Substitutions in a minibinder against phosphomevalonate kinase

We start with a minibinder of 71 residues and three helices: SYRPTPMEALDAVVELLVEADAAGDPDAEALLNMLVARLRERGFPRYARRVRRKFRRLRRRARGEPDDDDD

Its target is phosphomevalonate kinase from Pancrustacea: MVNCLLFFLVGWLVSDKFLNNMPKLILLFSGKRKSGKDKITDLLFERVKEEAVLIKISAPIKSHFSKSQGLDYDQLMSTSSYKEQFRLEMIKWSEQVRQSDHGHFCRAAIEMTNADKKPIWIVSDMRRQTDLQWFRDNYEHITTVRVWSSEEQRTDRGWVFTSGIDDQETECDLDSVGEWDLIIENNGTLDDLQSDIERIVKIVKQAAGTT

This is the structural model for those sequences.
Amino acid sequence: MVNCLLFFLVGWLVSDKFLNNMPKLILLFSGKRKSGKDKITDLLFERVKEEAVLIKISAPIKSHFSKSQGLDYDQLMSTSSYKEQFRLEMIKWSEQVRQSDHGHFCRAAIEMTNADKKPIWIVSDMRRQTDLQWFRDNYEHITTVRVWSSEEQRTDRGWVFTSGIDDQETECDLDSVGEWDLIIENNGTLDDLQSDIERIVKIVKQAAGTT
Amino acid sequence: SYRPTPMEALDAVVELLVEADAAGDPDAEALLNMLVARLRERGFPRYARRVRRKFRRLRRRARGEPDDDDD
């Protein structure tokens, strides 16, 4: 009886059903406020949405605040200033949860999107080294992408340094990461941005087995 | 609802295979080898390596053998 159960379990793990549900590529995007990270990941997603899912680690945080405080979820998820009223409280709460379980929001975001139905995962908003480590501990095909802009370019996009936000770990923790698989420099030209997006689209389509 | 990650599912089955091996099941290591081979075939060599390493480590502990520095 135990041997029959083990044969069944291993049979399932070697099956196409289990193996096809493993992601073929996970892109972990990171970038500071006003780096253009969200625009770049949205443009990428529109090119590869047949193969990919867009995952926001912040989505379960904002979902919690919407439900627990009656806040407007769509506005929390948007680019509007609405979320700025609640940013510090969301940071404080999410950091408390991470202390108990550093993978909590990564797991919740994967489940919210039904990500196992797509071979390519685009994680648009990785902010913590514990998020990076959780993905590396649990999945195989990971490519890290840093979106970088100069302070001048970020300021031109409306960035204003805000004490209590830009000096916190949610903005600074990944500064000490020494190597990124890809760096996208977003300092001005649409042509340069399109070239970087095309390179990543090619990587995605090769991983998914499409061209 | 909560689902295990692929690595968590693999880890759980490796633990069961170690228990079966310790109980004298002659198929336990053959099943592990099949799992490792399939993971490699399907393009998951890192999962395959972690699964085999975990099985060897847990089997050594179950047999009371000292840990190896085999990495």

Every structure and every change in binding here comes from computation, with nothing measured at the bench.

The binder's first two helices lay Leu10, Val13, Leu16, Leu17, Leu31 and Leu35 along a greasy helical stretch of the target, from Leu6 to Val14. Beside that patch, binder Arg38 and Arg42 form salt bridges with target Asp16. The binder's Phe44 and the start of its third helix meet target Met22 and the segment from Arg136 to His141, while its N-terminal loop reaches target Glu111 and Asp116. Each candidate is made from the best design so far, which we call the template, and is compared with it.

1. We begin with F44Y. Binder Phe44, in the loop before the third helix, rests against target Met22, Glu140 and His141. Predicted binding is essentially unchanged, and the template stays. Tyrosine keeps the same neighbours, which suggests that the ring makes the contact and the hydroxyl adds little.

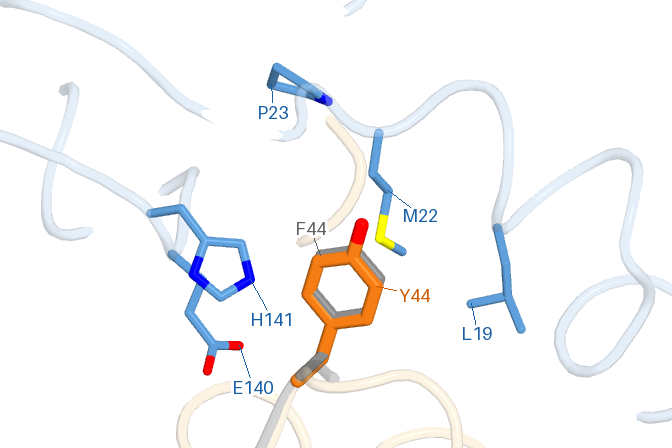
F44Y is shown with the old side chain in gray, the new one in orange, and target residues, including Met22, Glu140 and His141, in blue. Dashes in these pictures mark polar contacts in a single prediction; a bond that most other predictions lack is treated as absent in the text.

2. Next is L10M, in the first helix, where the leucine touches target Leu13. Computed binding goes up, and this candidate becomes the template. Methionine keeps that contact and also reaches target Phe18 and Met22, while binder Pro6 gains Phe18 too. A flexible, unbranched chain probably follows this hydrophobic surface better than a forked one.

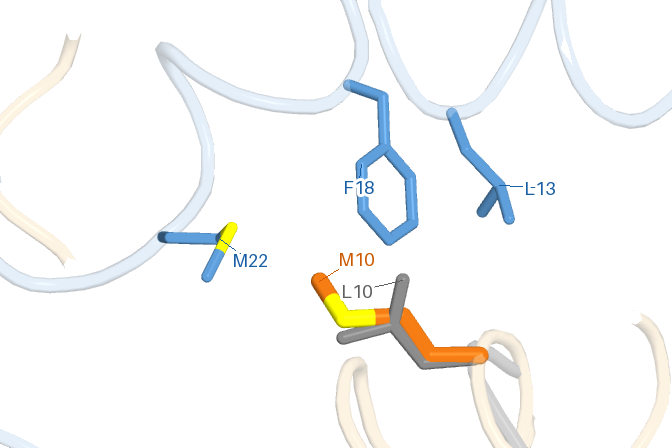
L10M is shown beside target Leu13, Phe18 and Met22.

3. In the third helix, R46S comes with Y47L. Arg46 lies against target Glu140, while Tyr47 touches target Met22 and Asn138 through Glu140, hydrogen bonding to the Asn138 backbone. Predicted binding is improved, and we carry both forward. The two positions keep their backbone hydrogen bonds to target Glu140, and Ser46 adds one from its side chain. Leu47 covers just Tyr139 and Glu140 of the target. Binder Arg50 gains a salt bridge to target Asp137, though binder Met10 loses target Met22. Smaller side chains may let this helix settle better, but we cannot credit either substitution alone.

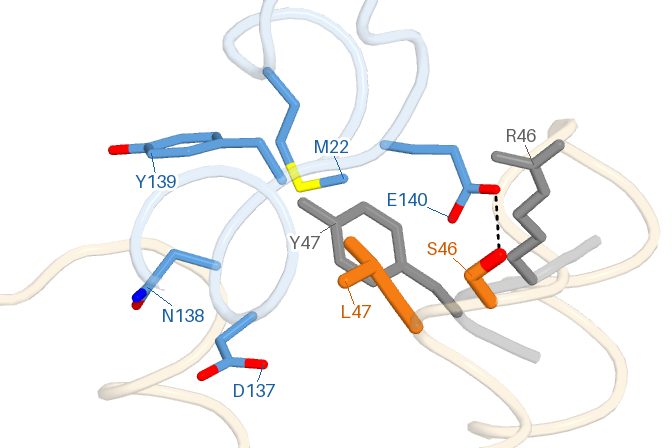
R46S and Y47L are shown with target Met22 and Asp137 through Glu140.

4. Now take M10F with D25Y. Met10 touches target Leu13 and Phe18, and Asp25, in a binder loop, only grazes target Asn3 and Leu6. The pair is predicted to be harmful, so we leave it behind. Phe10 adds target Met22 and Tyr25 leans on target Asn3, but binder Ala9 loses target Trp12 and Phe18, and binder Leu17 loses target Val10. A rigid ring at position 10 might prop the helix away, although the tyrosine could share the blame.

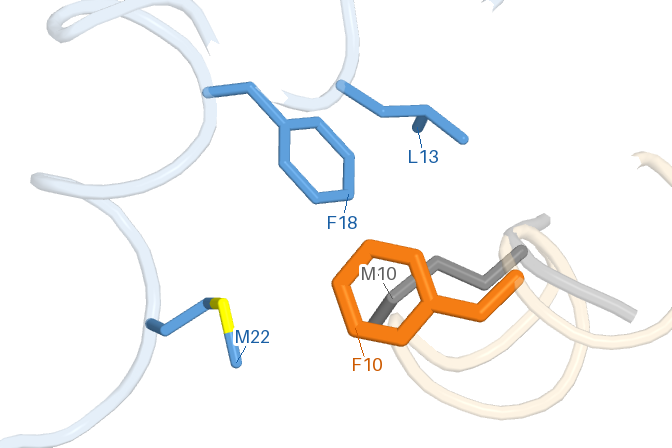
M10F is shown among target Leu13, Phe18 and Met22.

5. This candidate combines S1Y and P45K. The binder's terminal Ser1 brushes target Glu111, and Pro45, opening the third helix, sits against target Glu140. Computed binding holds level, and neither is kept. Tyr1 and Lys45 make only glancing contact with those same residues. Binder Arg3 gains a backbone hydrogen bond to target Glu111 and binder Leu47 reaches target Met22, perhaps offsetting the lost proline contact.

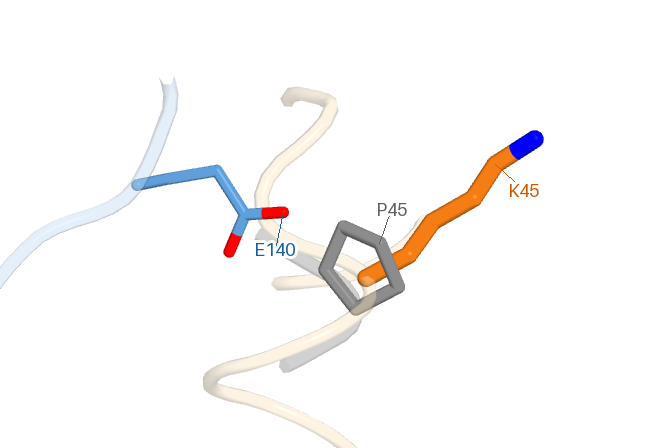
P45K is shown next to target Glu140.

6. Consider Y2F with A9Q. Tyr2, in the N-terminal loop, lies on target Arg107, Ala108 and Glu111, and Ala9, in the first helix, meets target Trp12 and Phe18. Computed binding goes up, and both join the template. Phe2 keeps the tyrosine's partners and adds target His104, whereas Gln9 retains only target Phe18. Without its hydroxyl the ring may sit more snugly on the target helix, though this candidate cannot separate the two effects.

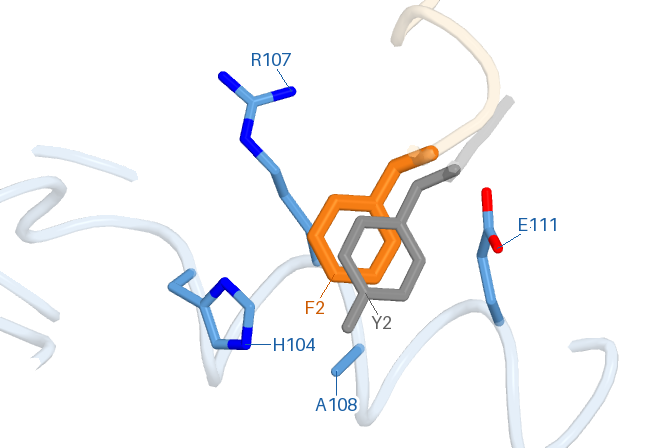
Y2F is shown with target His104, Arg107, Ala108 and Glu111.

7. M7H and L17W both fall in the first helix, where Met7 touches target Asn138 and Leu17 touches target Leu6 and Val10. Predicted binding is sharply reduced, and the template stands. His7 spreads across target Asp137 to Tyr139, hydrogen bonding to the Asp137 backbone, and Trp17 keeps the leucine's partners. Yet binder Val13, Leu16 and Arg38 lose target Leu9, Leu6 and Leu19, respectively. The bulky tryptophan plausibly wedges the helices apart, though the histidine may also contribute.

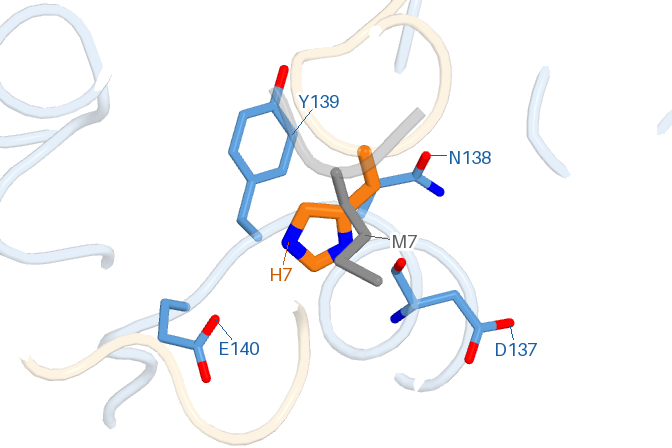
M7H is shown alongside target Asp137 through Glu140.

8. F44Y returns on the present template, with Phe44 still against target Met22, Glu140 and His141. The substitution is predicted to be harmless but no real gain, so phenylalanine stays. The ring's contacts persist, and new hydrogen bonds from binder Gln9 to target Trp12 and from binder Arg50 to the target Asp137 backbone apparently count for little.

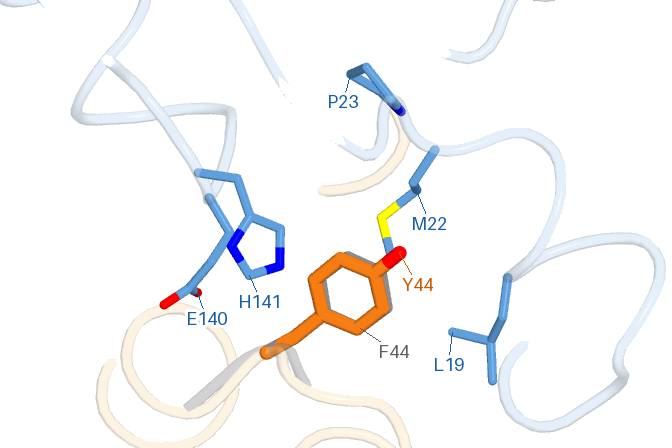
F44Y is shown with target Leu19, Met22, Pro23, Glu140 and His141.

9. Here we have F2I and M10R. Phe2 lies across target His104, Arg107, Ala108 and Glu111, and Met10 covers target Leu13 and Phe18. Computed binding goes down steeply, and both are dropped. Ile2 finds no lasting contact, Arg10 holds only target Leu13, and binder Leu35, Arg38 and Phe44 also lose contacts. Either change could be costly: a short, branched chain is a poor replacement for a flat ring, and arginine brings a charge into a greasy patch.

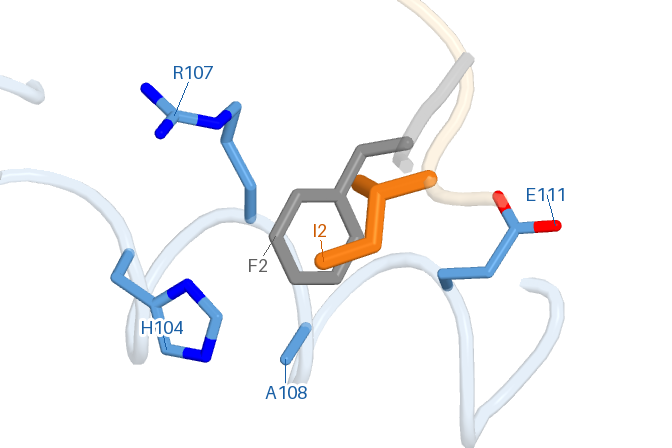
F2I is shown with target His104, Arg107, Ala108 and Glu111.

10. Along the first helix, Q9Y is paired with L16V. Gln9 touches target Phe18, and Leu16 touches target Leu6. Predicted binding is reduced, so we keep the template. Tyr9 reaches both Trp12 and Phe18 of the target, but Val16 scarcely reaches Leu6, which now meets binder Ala20. Shortening the leucine may cost more than the ring supplies, or the ring may itself fit poorly.

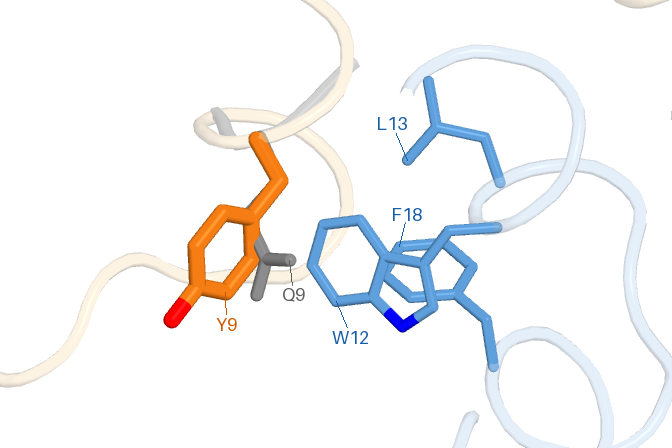
Q9Y is shown beside target Trp12, Leu13 and Phe18.

11. We turn to L39Y and G43A. Leu39, in the second helix, skims target Leu19 and Met22, and Gly43, in the following loop, hydrogen bonds through its backbone to target His141. Together they are predicted to be harmful, and neither survives. Tyr39 touches target Leu19 and bonds to the target Leu13 backbone, and Ala43 keeps the glycine's bond. However, binder Pro45 loses its contact with target Glu140, and binder Ser46 loses its side-chain bond there. Perhaps the turn needs glycine's freedom, or the larger ring displaces it.

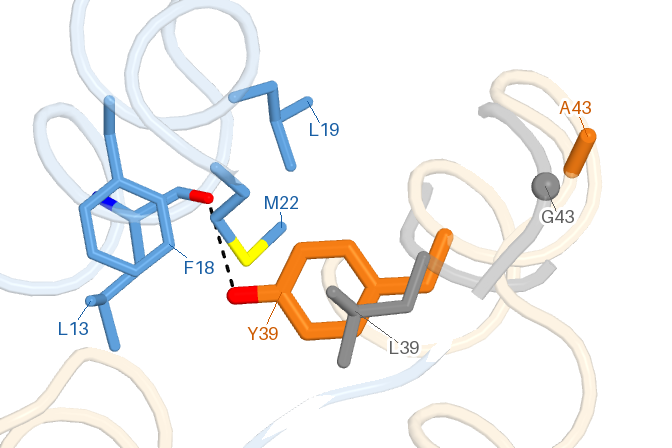
L39Y and G43A are shown with target Leu13, Phe18, Leu19 and Met22.

12. The next candidate carries F2T and F44I. Phe2 spans target His104, Arg107, Ala108 and Glu111, and Phe44 meets target Met22, Glu140 and His141. Predicted binding is greatly reduced, and both phenylalanines stay. Thr2 holds only target Arg107 and Glu111, while Ile44 hardly reaches the target, and binder Gly43 loses its bond to target His141. Broad rings seem to fill these sites in a way the smaller chains cannot, though we cannot divide the loss between them.

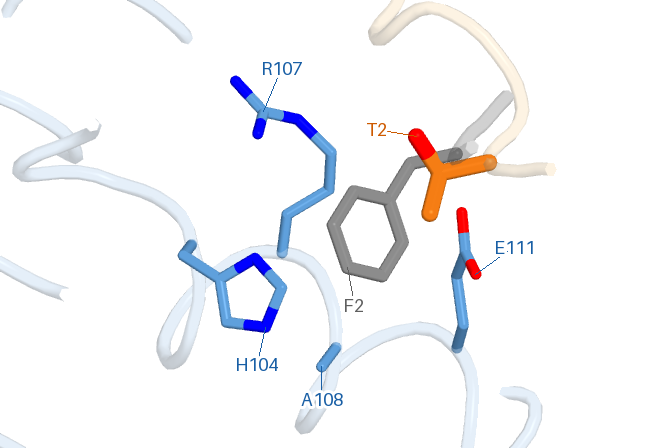
F2T is shown with target His104, Arg107, Ala108 and Glu111.

13. L17F comes alone, at the first-helix leucine that touches target Leu6 and Val10. Computed binding goes down a long way, and leucine remains. Phe17 has the same partners, but its surroundings shift. Binder Leu16 loses target Leu6, target Val10 trades binder Leu31 for Met34 and Leu35, and binder Arg38 loses its bond to the target Val14 backbone. As the tryptophan candidate also suggested, this site appears too tight for an aromatic ring.

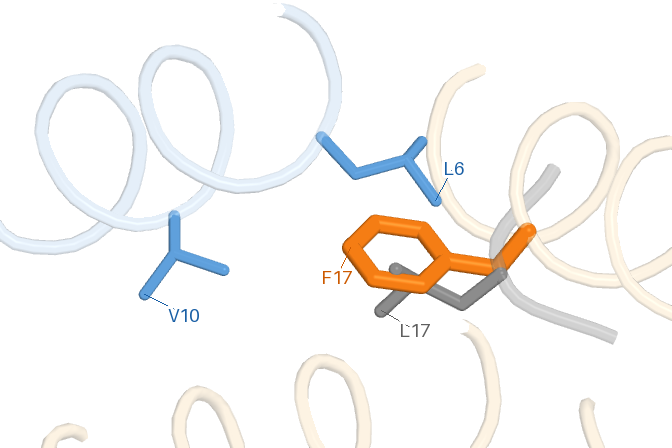
L17F is shown with target Leu6 and Val10.

14. Now V13E accompanies L47R. Val13, in the first helix, nestles against target Leu9 and Leu13, and Leu47 lies on target Tyr139 and Glu140. Computed binding goes down, and we set the pair aside. Glu13 sits among target Leu9, Val10 and Leu13, where a carboxylate probably pays for shedding water. Arg47 forms a salt bridge with target Glu140 and bonds to the target Asp137 backbone, but binder Arg50 loses its bridge to that aspartate. Either substitution could be responsible.

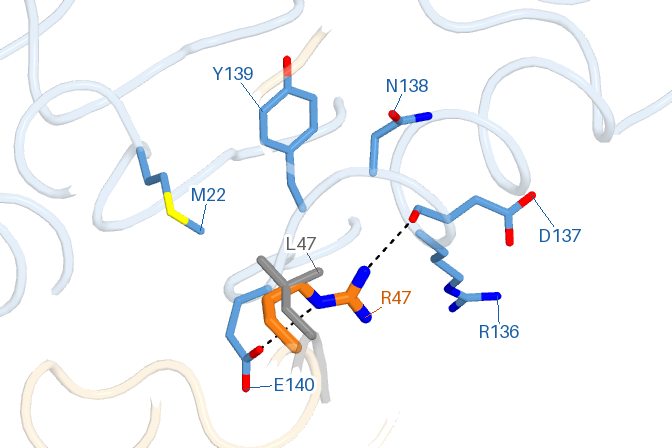
L47R is shown with target Met22 and Arg136 through Glu140.

15. D27A changes a second-helix aspartate that touches target Val2. Predicted binding is about unchanged, so the template keeps Asp27. The alanine contacts target Phe7 instead, which looks like an even exchange at the rim of the interface.

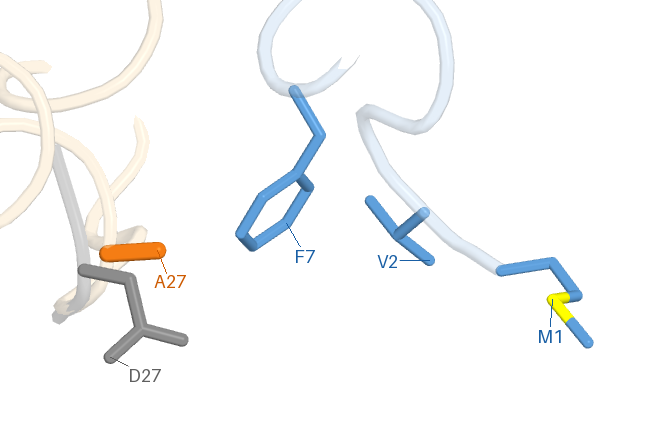
D27A is shown near target Met1, Val2 and Phe7.

16. In the same helix we have D27M with M34I. Asp27 touches target Val2, and Met34 is only just within reach of target Val14. The pair is predicted to be harmless, without benefit, and is not adopted. Met27 has no settled partner, and Ile34 stays marginal to Val14, so both positions probably contribute little.

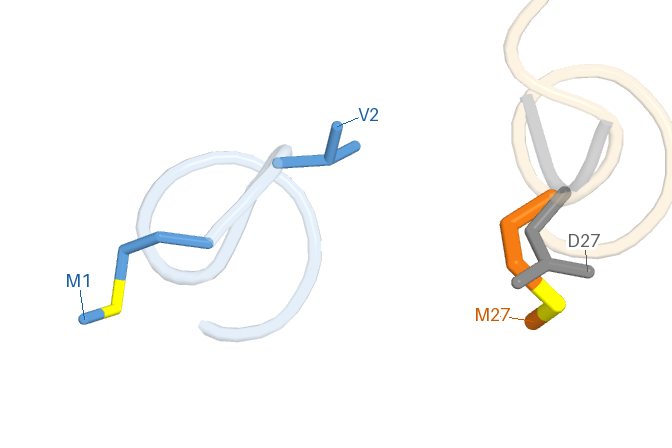
D27M is shown near target Met1 and Val2.

17. R50K lies in the third helix, where Arg50 hydrogen bonds to the target Arg136 backbone and rests against target Asp137, forming a salt bridge. Computed binding stays about where it was, and arginine is retained. Lysine keeps the hydrogen bond and the contact but loses the bridge, which suggests that this charge pair is dispensable.

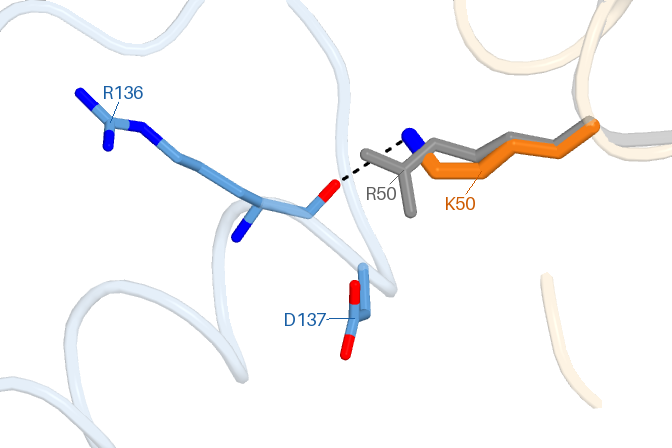
R50K is shown beside target Arg136 and Asp137.

The best design overall is candidate 6, carrying Y2F, A9Q, L10M, R46S and Y47L. Its predicted binding is greatly improved over the start, and its interface is modelled with confidence.

Here is its sequence: SFRPTPMEQMDAVVELLVEADAAGDPDAEALLNMLVARLRERGFPSLARRVRRKFRRLRRRARGEPDDDDD

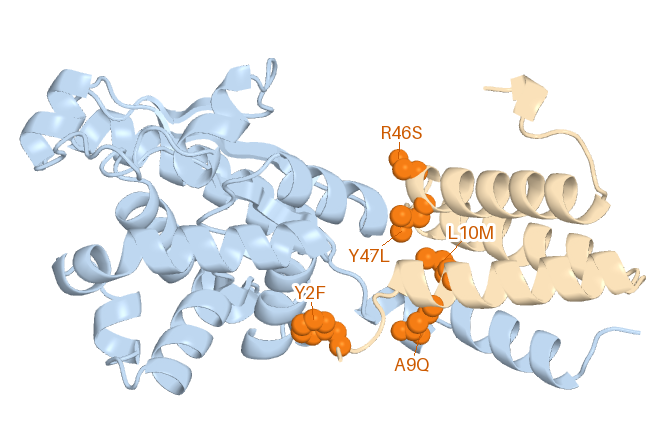
The whole final complex is shown with the target in pale blue, the binder in pale orange, and the side chains that differ from the start as orange spheres.

So what does this target want? Along its hydrophobic helix, the predictions favor nonpolar binder side chains of moderate size: Val13, Leu16, Leu17 and a flexible Met10. Methionine at 10 and leucine at 17 have the firmest support, because single substitutions test them. Binder Leu31 and Leu35 complete that face, and binder Arg38 and Arg42 pair with target Asp16, though these are never varied.

On either side, the predictions favor rings: phenylalanine at binder position 2, against the target helix bearing His104 and Arg107, and phenylalanine or tyrosine at 44, against target Met22 and His141. Near target Glu140 they favor the compact binder pair Ser46 and Leu47. Binder positions 1, 27, 34, 45 and 50 tolerate the substitutions tried.

The clearest thing to avoid is an aromatic ring at binder position 17. With less certainty, since the changes come in pairs, the predictions also argue against charges at 10 or 13, small branched residues at 2 or 44, a shorter chain at 16, and added bulk at 39 and 43. A larger side chain often gains contacts of its own while its neighbours lose theirs, and the predictions favor keeping the whole face seated.